# Substitutions in a minibinder designed against a Microvirga glutathione S-transferase family protein

The target was a glutathione S-transferase family protein from Microvirga.

Target sequence: MRLYVSPTSPYARLACVMCLEARLEGLEIVILDPWQNPPELLNHNPACRVPALVVDDGDGNDPLAITESLLIADFAARRSGESDRLWFKDDSERQIGGICLGIIDAAAAIMAGRMVTSGSVNEIAFDSSLVARRRQAAIQRSLDRMEALLGARDEALGAQPGIAAFLPVIVVEYLQMRFGSAFESADRSQLASLVATLRDRPALASTRPLFTKFIPYDGAAAQ

Starting binder sequence: MYPFDMDKLEDALDELVKKLLKEGYSNSEIRDALDKMQDAVINGEIKKIETVEEFIRKELEKARQ

Modelled complex:
């Protein structure tokens, strides 16, 4: 199996974490830049986006290609036979997952705006625009709602972590990378505790986004 | 946000990683040192790009002890 990813995409990180936690056989992680229109990616995903999982059972010329991070994550959980652990276990977990994916989408929209207006995700002039301010307010409200949902649970997500526990870590670390401390709050102690509990898991540690584009990435460190 | 130009930091790190690979450090060693450097940047412990290489090299030395 081959998983195409980019260095800092939280969507690619979700797929990568789920494939690593599922311990899929023969997983190769391939880092590429979708903006370069690589033929290797285009042959399997006409959208030219990451993540993309190519499943080759060794029996044909037409391997299965699965795109969209959530569909890849579901595939990994099912293929491992560990959906009870790895997938969403209840409606509270689904609600947390939806909030996390919404934060990722809002943050990605701000990054696209930075790129369009300045050519760099590190140039923050766009963030004062009406559209970007609305997205930032949505991220703040979503983080507060996630904190409340975490606090209302009888059982901690980190006890048997699956997708609903990995997504908060991916969210927090992506927001730190792109926004520094702008979304940090002492009032979100449940979220902070979950992140602290899980961030050193091999799949989360080995996939953490770095500031450099030239990444020394082993891909298999969690195995 | 951060006290320095993040594009300049990223460019400096790209060049440093190439240099560290040529010096024989493993991908895993370099990733671990970068991870600790990034935590230090996020926490405000690193304030100047010029100090980043020294920080990373100290972490690499500590990891080998």
């Amino acid at each position: 199996m081959r998983l195409y990813v980019s260095p800092t995409s939280p969507y690619a990180r979700l797929a990568c974490v789920m494939c690593l936690e599922a311990r899929l056989e023969g997983l190769e992680i391939v880092i590429l830049d979708p903006w370069q229109n690589p033929p290797e990616l285009l042959n399997h995903n006409p959208a030219c986006r990451v993540p993309a999982l190519v499943v080759d059972d060794g029996d044909g010329n037409d391997p299965l290609a699965i795109t969209e991070s959530l569909l890849i994550a579901d595939f990994a959980a099912r293929r491992s036979g560990e959906s009870d652990r790895l997938w969403f276990k209840d409606d509270s977990e689904r609600q947390i997952g939806g909030i996390c994916l919404g934060i990722i989408d809002a943050a990605a929209a701000i990054m696209a705006g930075r790129m369009v207006t300045s050519g760099s995700v590190n140039e923050i002039a766009f963030d004062s625009s009406l559209v970007a301010r609305r997205r930032q307010a949505a991220i703040q409200r979503s983080l507060d709602r996630m904190e409340a949902l975490l606090g209302a649970r009888d059982e901690a997500l980190g006890a048997q972590p699956g997708i609903a526990a990995f997504l908060p870590v991916i969210v927090v670390e992506y927001l730190q990378m792109r926004f520094g401390s702008a979304f940090e709050s002492a009032d979100r102690s449940q979220l902070a505790s979950l992140v602290a509990t899980l961030r050193d898991r091999p799949a989360l540690a080995s996939t953490r986004p770095l500031f450099t584009k030239f990444i020394p990435y082993d891909g298999a460190a969690a195995q | 946000m951060y006290p320095f130009d993040m594009d300049k930091l990223e460019d400096a790190l790209d060049e440093l990683v190439k240099k560290l690979l040529k010096e024989g450090y493993s991908n895993s060693e370099i990733r671990d040192a970068l991870d600790k450097m990034q935590d230090a940047v996020i926490n405000g412990e690193i304030k100047k790009i010029e100090t980043v290489e020294e920080f990373i090299r100290k972490e690499l030395e500590k990891a080998r002890q």

Each effect reported here rests on a computed assessment of a predicted complex, so neither structures nor outcomes were measured.

## p.Met1Gly

The substitution p.Met1Gly left the predicted affinity essentially unchanged from that of the starting design, which served as the reference. In the binder's N-terminal loop, methionine had rested against target Ile124 and Phe179, whereas glycine only grazed them. Binder Leu21 also lost contact with target Phe214. Neither interaction appeared important, and the reference was retained.

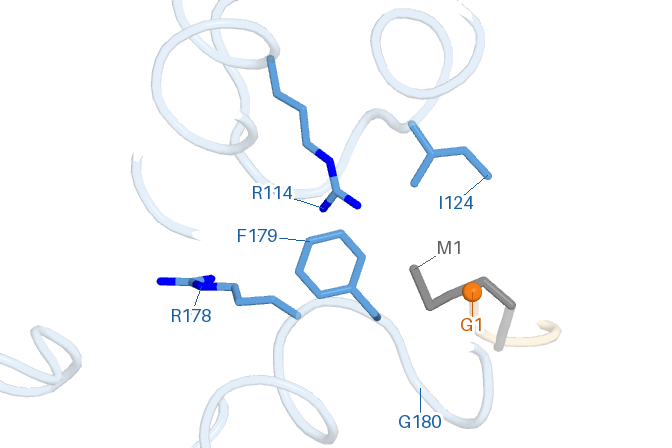
The p.Met1Gly site with target Ile124 and Phe179, showing the old side chain in gray, the new residue in orange and target residues in blue. Throughout, dashed lines are the polar contacts of just the one model drawn; the text goes by what most predictions agree on, which may be fewer bonds.

## p.Gln38Asn

The variant p.Gln38Asn ranked far lower than the reference and was discarded. Gln38, in the binder's second helix, had hydrogen-bonded to the backbone of target Pro209 and Phe211 while lying against Leu210 and Phe211. The variant could not be placed reliably on the target. Asparagine retains the amide but is one methylene shorter, which suggests that these bonds required the full reach of glutamine.

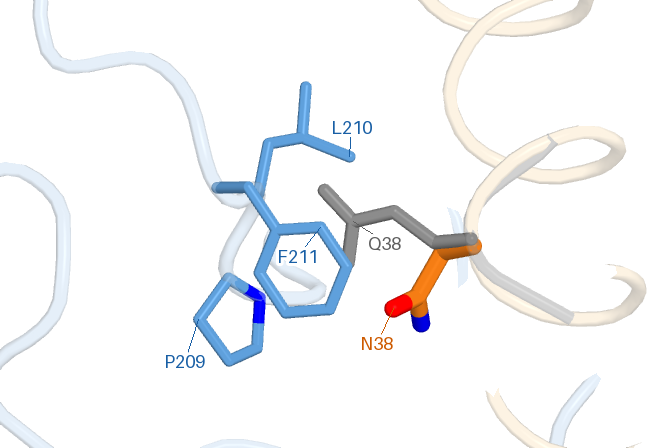
The p.Gln38Asn variant laid onto the reference pose, beside target Pro209, Leu210 and Phe211.

## p.Glu54Ala

The substitution p.Glu54Ala was predicted to be tolerated, with no appreciable gain, and was not carried forward. Neither glutamate nor alanine at this position in the third helix contacted the target consistently, which probably explains why removing the charge mattered so little.

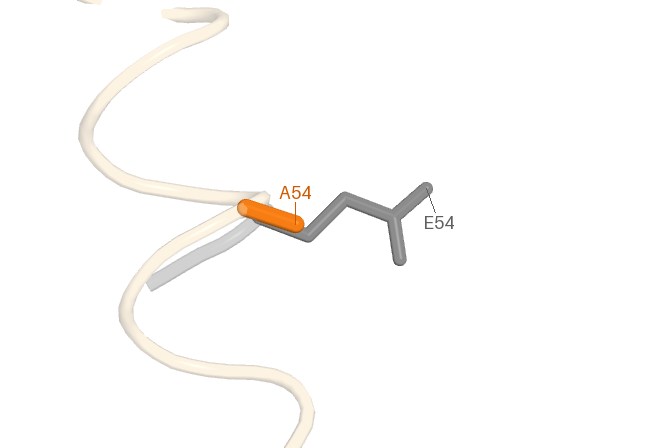
The p.Glu54Ala site, with no target residue near enough to be drawn.

## p.Arg31Tyr

For p.Arg31Tyr, the predicted effect was negative, and the reference stood. From the second helix, Arg31 had hydrogen-bonded to the backbone of target Ala205, Ser206 and Arg208 and packed against Ser206 and Leu210. Tyrosine kept the packing, extended it to Pro216 and still bonded to Ala205 and Arg208, but not to Ser206. Elsewhere, binder Tyr2 gained contact with target Phe211, and binder Leu21 left target Phe214. A rigid phenol was probably an incomplete replacement for a flexible guanidinium-bearing chain, which can donate to several backbone carbonyls.

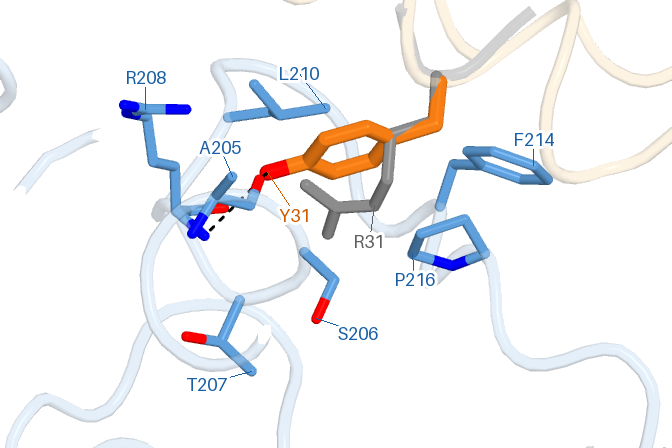
The p.Arg31Tyr site with target Ala205, Ser206, Arg208, Leu210 and Pro216.

## p.Lys58Glu

The charge reversal p.Lys58Glu was computed to be neutral and was not adopted. This third-helix position had no persistent target contact with either side chain. Binder Leu21 again lost its contact with target Phe214, a further indication that it was dispensable.

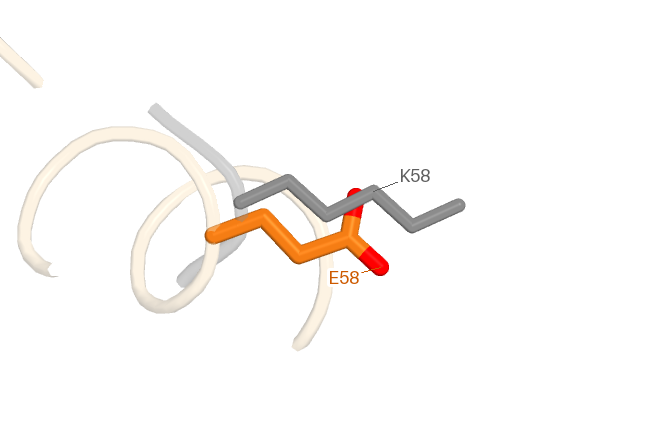
The p.Lys58Glu site, with no target residue within drawing distance.

## p.Arg31Ser

The substitution p.Arg31Ser was predicted to be severely damaging, leaving the reference in place. No dependable binding pose emerged. Serine can form hydrogen bonds, but it was presumably too short to reach the backbone of target Ala205, Ser206 and Arg208 or to cover Leu210 as arginine had.

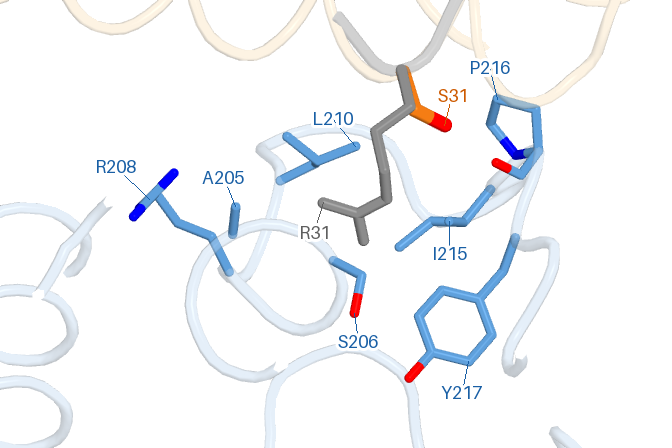
The p.Arg31Ser site with target Ala205, Ser206, Arg208 and Leu210.

## p.Leu13Trp

With p.Leu13Trp, the predicted affinity was lower, and leucine was kept. Leu13, in the first helix, had made only marginal contact with target Phe211 and Thr212, and tryptophan packed against both. Binder Asp39 gained a salt bridge to target Arg208, while binder Tyr2 moved off target Gly180. These contacts did not readily explain the decline, although the bulky indole may have disturbed the fit nearby.

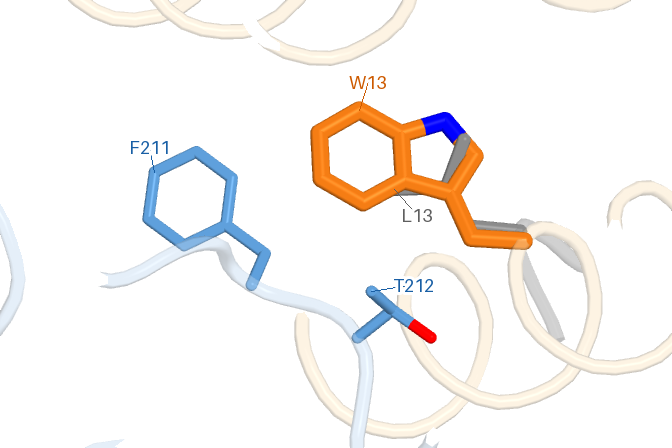
The p.Leu13Trp site with target Phe211 and Thr212.

## p.Met6Phe

The variant p.Met6Phe was computed to be strongly unfavorable and was set aside. Met6, in the first helix, had lain against target Asn122 and Phe211, but with phenylalanine the position of the binder became uncertain. Both side chains are hydrophobic, so shape was the likelier cause: methionine can bend into a space that may exclude a rigid ring.

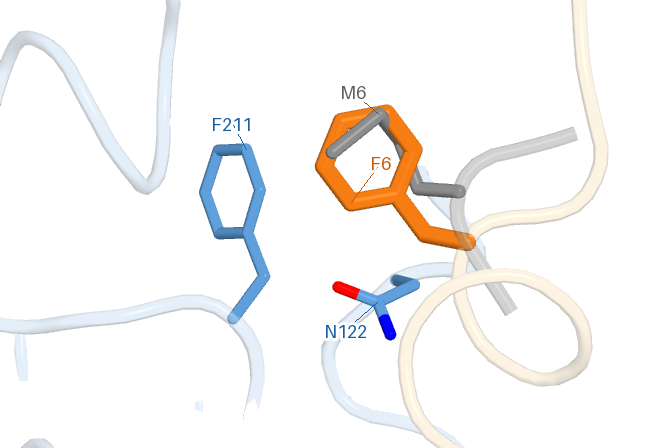
The p.Met6Phe site with target Asn122 and Phe211.

## p.Glu10Ile

The variant p.Glu10Ile ranked lower and did not replace the reference. Glu10, in the first helix, had combined a hydrogen bond to target Asn122 with packing against Phe211, and isoleucine preserved only the packing. Binder Asp14 gained packing against target Thr212, whereas binder Val17 and Leu21 separated from target Phe214. Losing the polar link to Asn122 was a plausible cause, though the shifts further along the helix may have contributed.

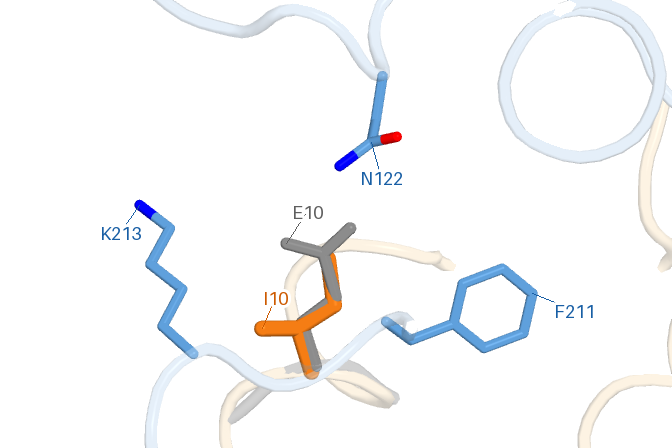
The p.Glu10Ile site with target Asn122, Phe211 and Lys213.

## p.Tyr2Phe

The predicted effect of p.Tyr2Phe was positive, and this variant became the reference. In the N-terminal loop, tyrosine had hydrogen-bonded to the backbone of target Gln176 and rested on Gly180. Phenylalanine gave up that bond, remained on Gly180 and also packed against Phe211. The gain came despite the loss of binder Leu21's contact with target Phe214 and binder Arg31's bond to the target Ser206 backbone. Removing the hydroxyl may have freed the ring to settle against nonpolar surface.

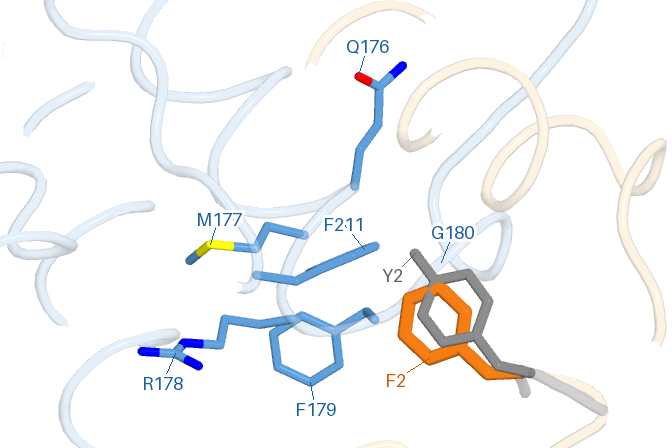
The p.Tyr2Phe site with target Gln176, Gly180 and Phe211.

## p.Arg31Trp

Introduced into the Phe2 reference, p.Arg31Trp gave a much lower predicted affinity and was rejected. In that reference, Arg31 packed against target Ser206 and Leu210, bonded to the Arg208 backbone and formed a salt bridge with Asp218. Tryptophan yielded no well-defined complex. Its broad, uncharged ring could not supply the salt bridge and probably fitted poorly where a slender chain had been.

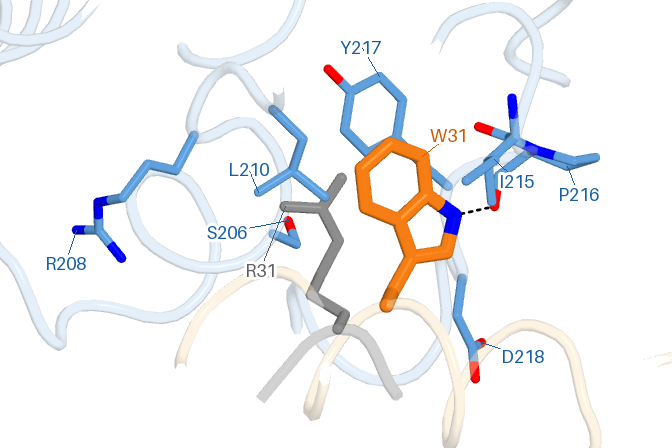
The p.Arg31Trp site with target Ser206, Arg208, Leu210 and Asp218.

## p.Arg31Ile

The substitution p.Arg31Ile had a large negative predicted effect, so arginine remained. Isoleucine lay against target Pro216 and Tyr217, replacing all of arginine's interactions with Ser206, Arg208, Leu210 and Asp218. Binder Val17 and Ile30 also lost contact with target Ile215, as did binder Lys18 with target Phe214. Together with the tyrosine, serine and tryptophan variants, this suggested that the site required length, flexibility and hydrogen-bond donors in the same side chain.

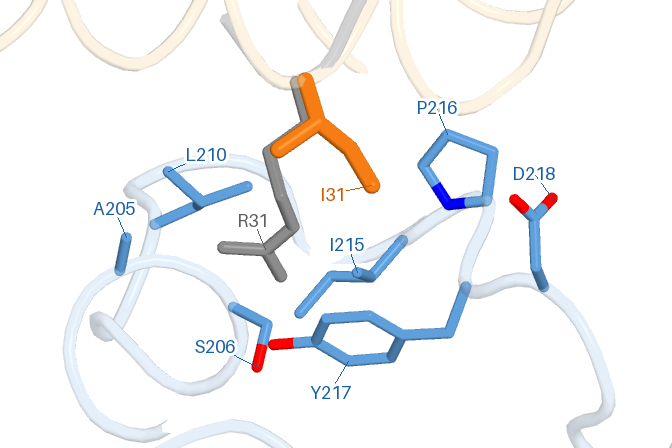
The p.Arg31Ile site with target Ser206, Leu210, Pro216, Tyr217 and Asp218.

## p.Gln38Tyr

The variant p.Gln38Tyr was predicted to be highly damaging and was not retained. The model found no convincing arrangement of the two proteins. Tyrosine probably could not fit against target Leu210 and Phe211 while reproducing glutamine's bonds to the Pro209 and Phe211 backbone. Since the shorter asparagine had also ranked far lower, the site appeared to need an amide at a particular distance from the helix.

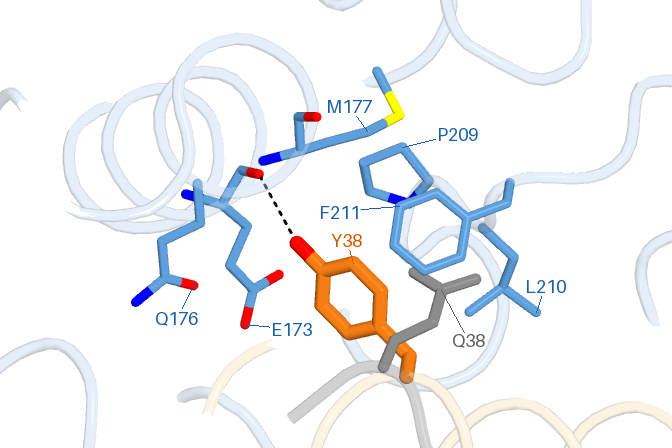
The p.Gln38Tyr site with target Pro209, Leu210 and Phe211.

## p.Met1Gly and p.Asp7Ser

Made together, p.Met1Gly and p.Asp7Ser were computed to be favorable, and both entered the reference. Gly1 exchanged methionine's packing against target Ile124 for a main-chain hydrogen bond with the backbone of Phe179. In the first helix, Asp7 had bonded to target Ser120 and Asn122 and packed against Asn122, but sat near the similarly charged Glu123. Serine bonded to Glu123 instead. Binder Met37 gained contact with target Phe211, while binder Glu10 lost it.

Relief of charge repulsion may have helped. Gly1 alone had been neutral in the starting design, but this paired variant could not by itself apportion the gain.

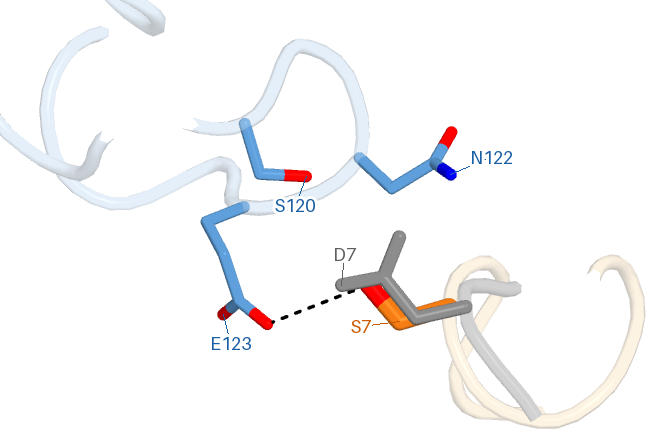
The p.Asp7Ser site with target Ser120, Asn122 and Glu123.

## p.Ser7Asp

The reversion p.Ser7Asp, with Gly1 retained, ranked lower, and serine was kept. Aspartate lost the bond to target Glu123 and recovered its interactions with Ser120 and Asn122. Binder Glu10 returned to target Phe211, and binder Asp14 bonded to the backbone of target Lys213, yet these additions did not compensate. This comparison isolated a predicted benefit of Ser7, plausibly because a neutral hydroxyl suited the neighborhood of Glu123 better than a carboxylate did.

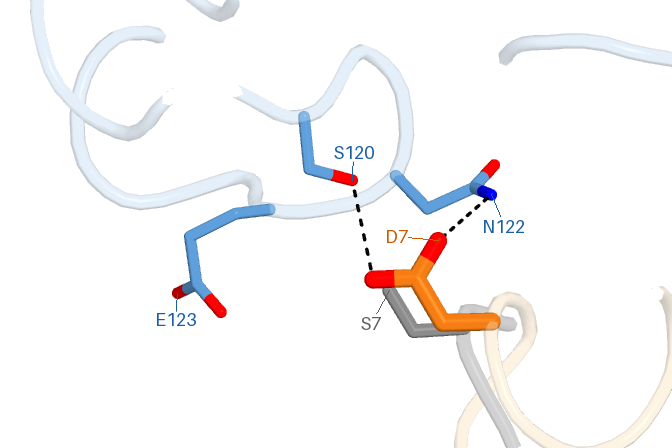
The p.Ser7Asp site with target Ser120, Asn122 and Glu123.

## p.Asp35Ser

The substitution p.Asp35Ser was predicted to be advantageous and was adopted. In the second helix, aspartate's salt bridge with target Arg208 gave way to a hydrogen bond from serine to the same residue. Binder Ile42 gained packing against target Gly180, and binder Ser7 no longer bonded to target Glu123, suggesting that this particular bond was not essential. The contacts did not clearly account for the gain, although a small neutral residue may have let the helix sit more comfortably.

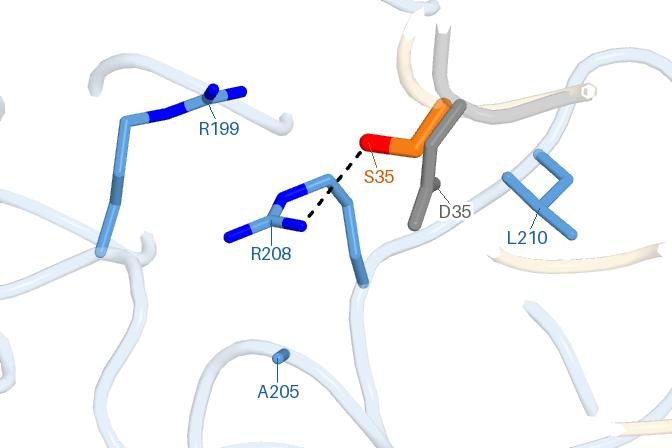
The p.Asp35Ser site with target Arg199, Arg208 and Leu210.

## The final design and the preferences of the target

The best design overall carried p.Met1Gly, p.Tyr2Phe, p.Asp7Ser and p.Asp35Ser. It ranked far higher than the starting design, and its interface was predicted with confidence.

Final binder sequence: GFPFDMSKLEDALDELVKKLLKEGYSNSEIRDALSKMQDAVINGEIKKIETVEEFIRKELEKARQ

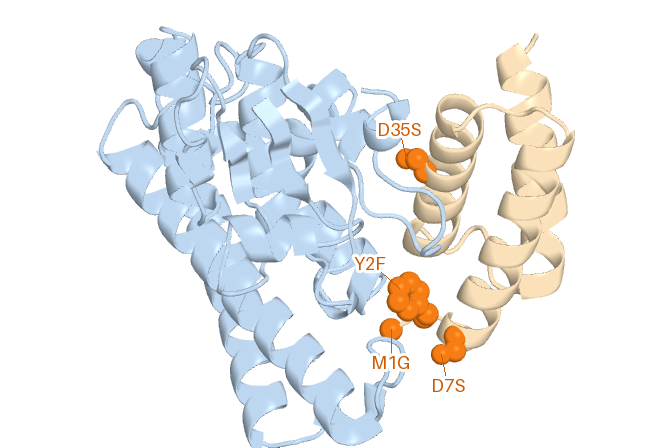
The final complex, with the target in pale blue, the binder in pale orange and the side chains that differ from the start as orange spheres.

The predictions favored a binder that gripped the target loop from Arg208 to Asp218 through its backbone as well as its side chains. Binder Arg31 and Gln38 supplied key backbone hydrogen bonds, and every replacement tried at either position ranked lower. Target Phe211 formed the hydrophobic center, surrounded by binder Phe2, Met6, Leu9, Leu13, Met37 and Val41. Here the predictions preferred a nonpolar ring at position 2, flexible methionine at position 6 and leucine over tryptophan at position 13.

Around this center, the predictions favored Glu10 as a partner for target Asn122, and serine over aspartate at positions 7 and 35. Binder Asp14 paired with target Lys213 and binder Asp39 with target Arg199, although neither was varied. Positions 54 and 58 were indifferent to the changes tried, as was position 1 when changed alone. The predictions chiefly argued against an acidic residue at position 7 beside target Glu123, aromatic bulk at positions 6 and 13, and any loss of the reach and hydrogen bonding of Arg31 and Gln38.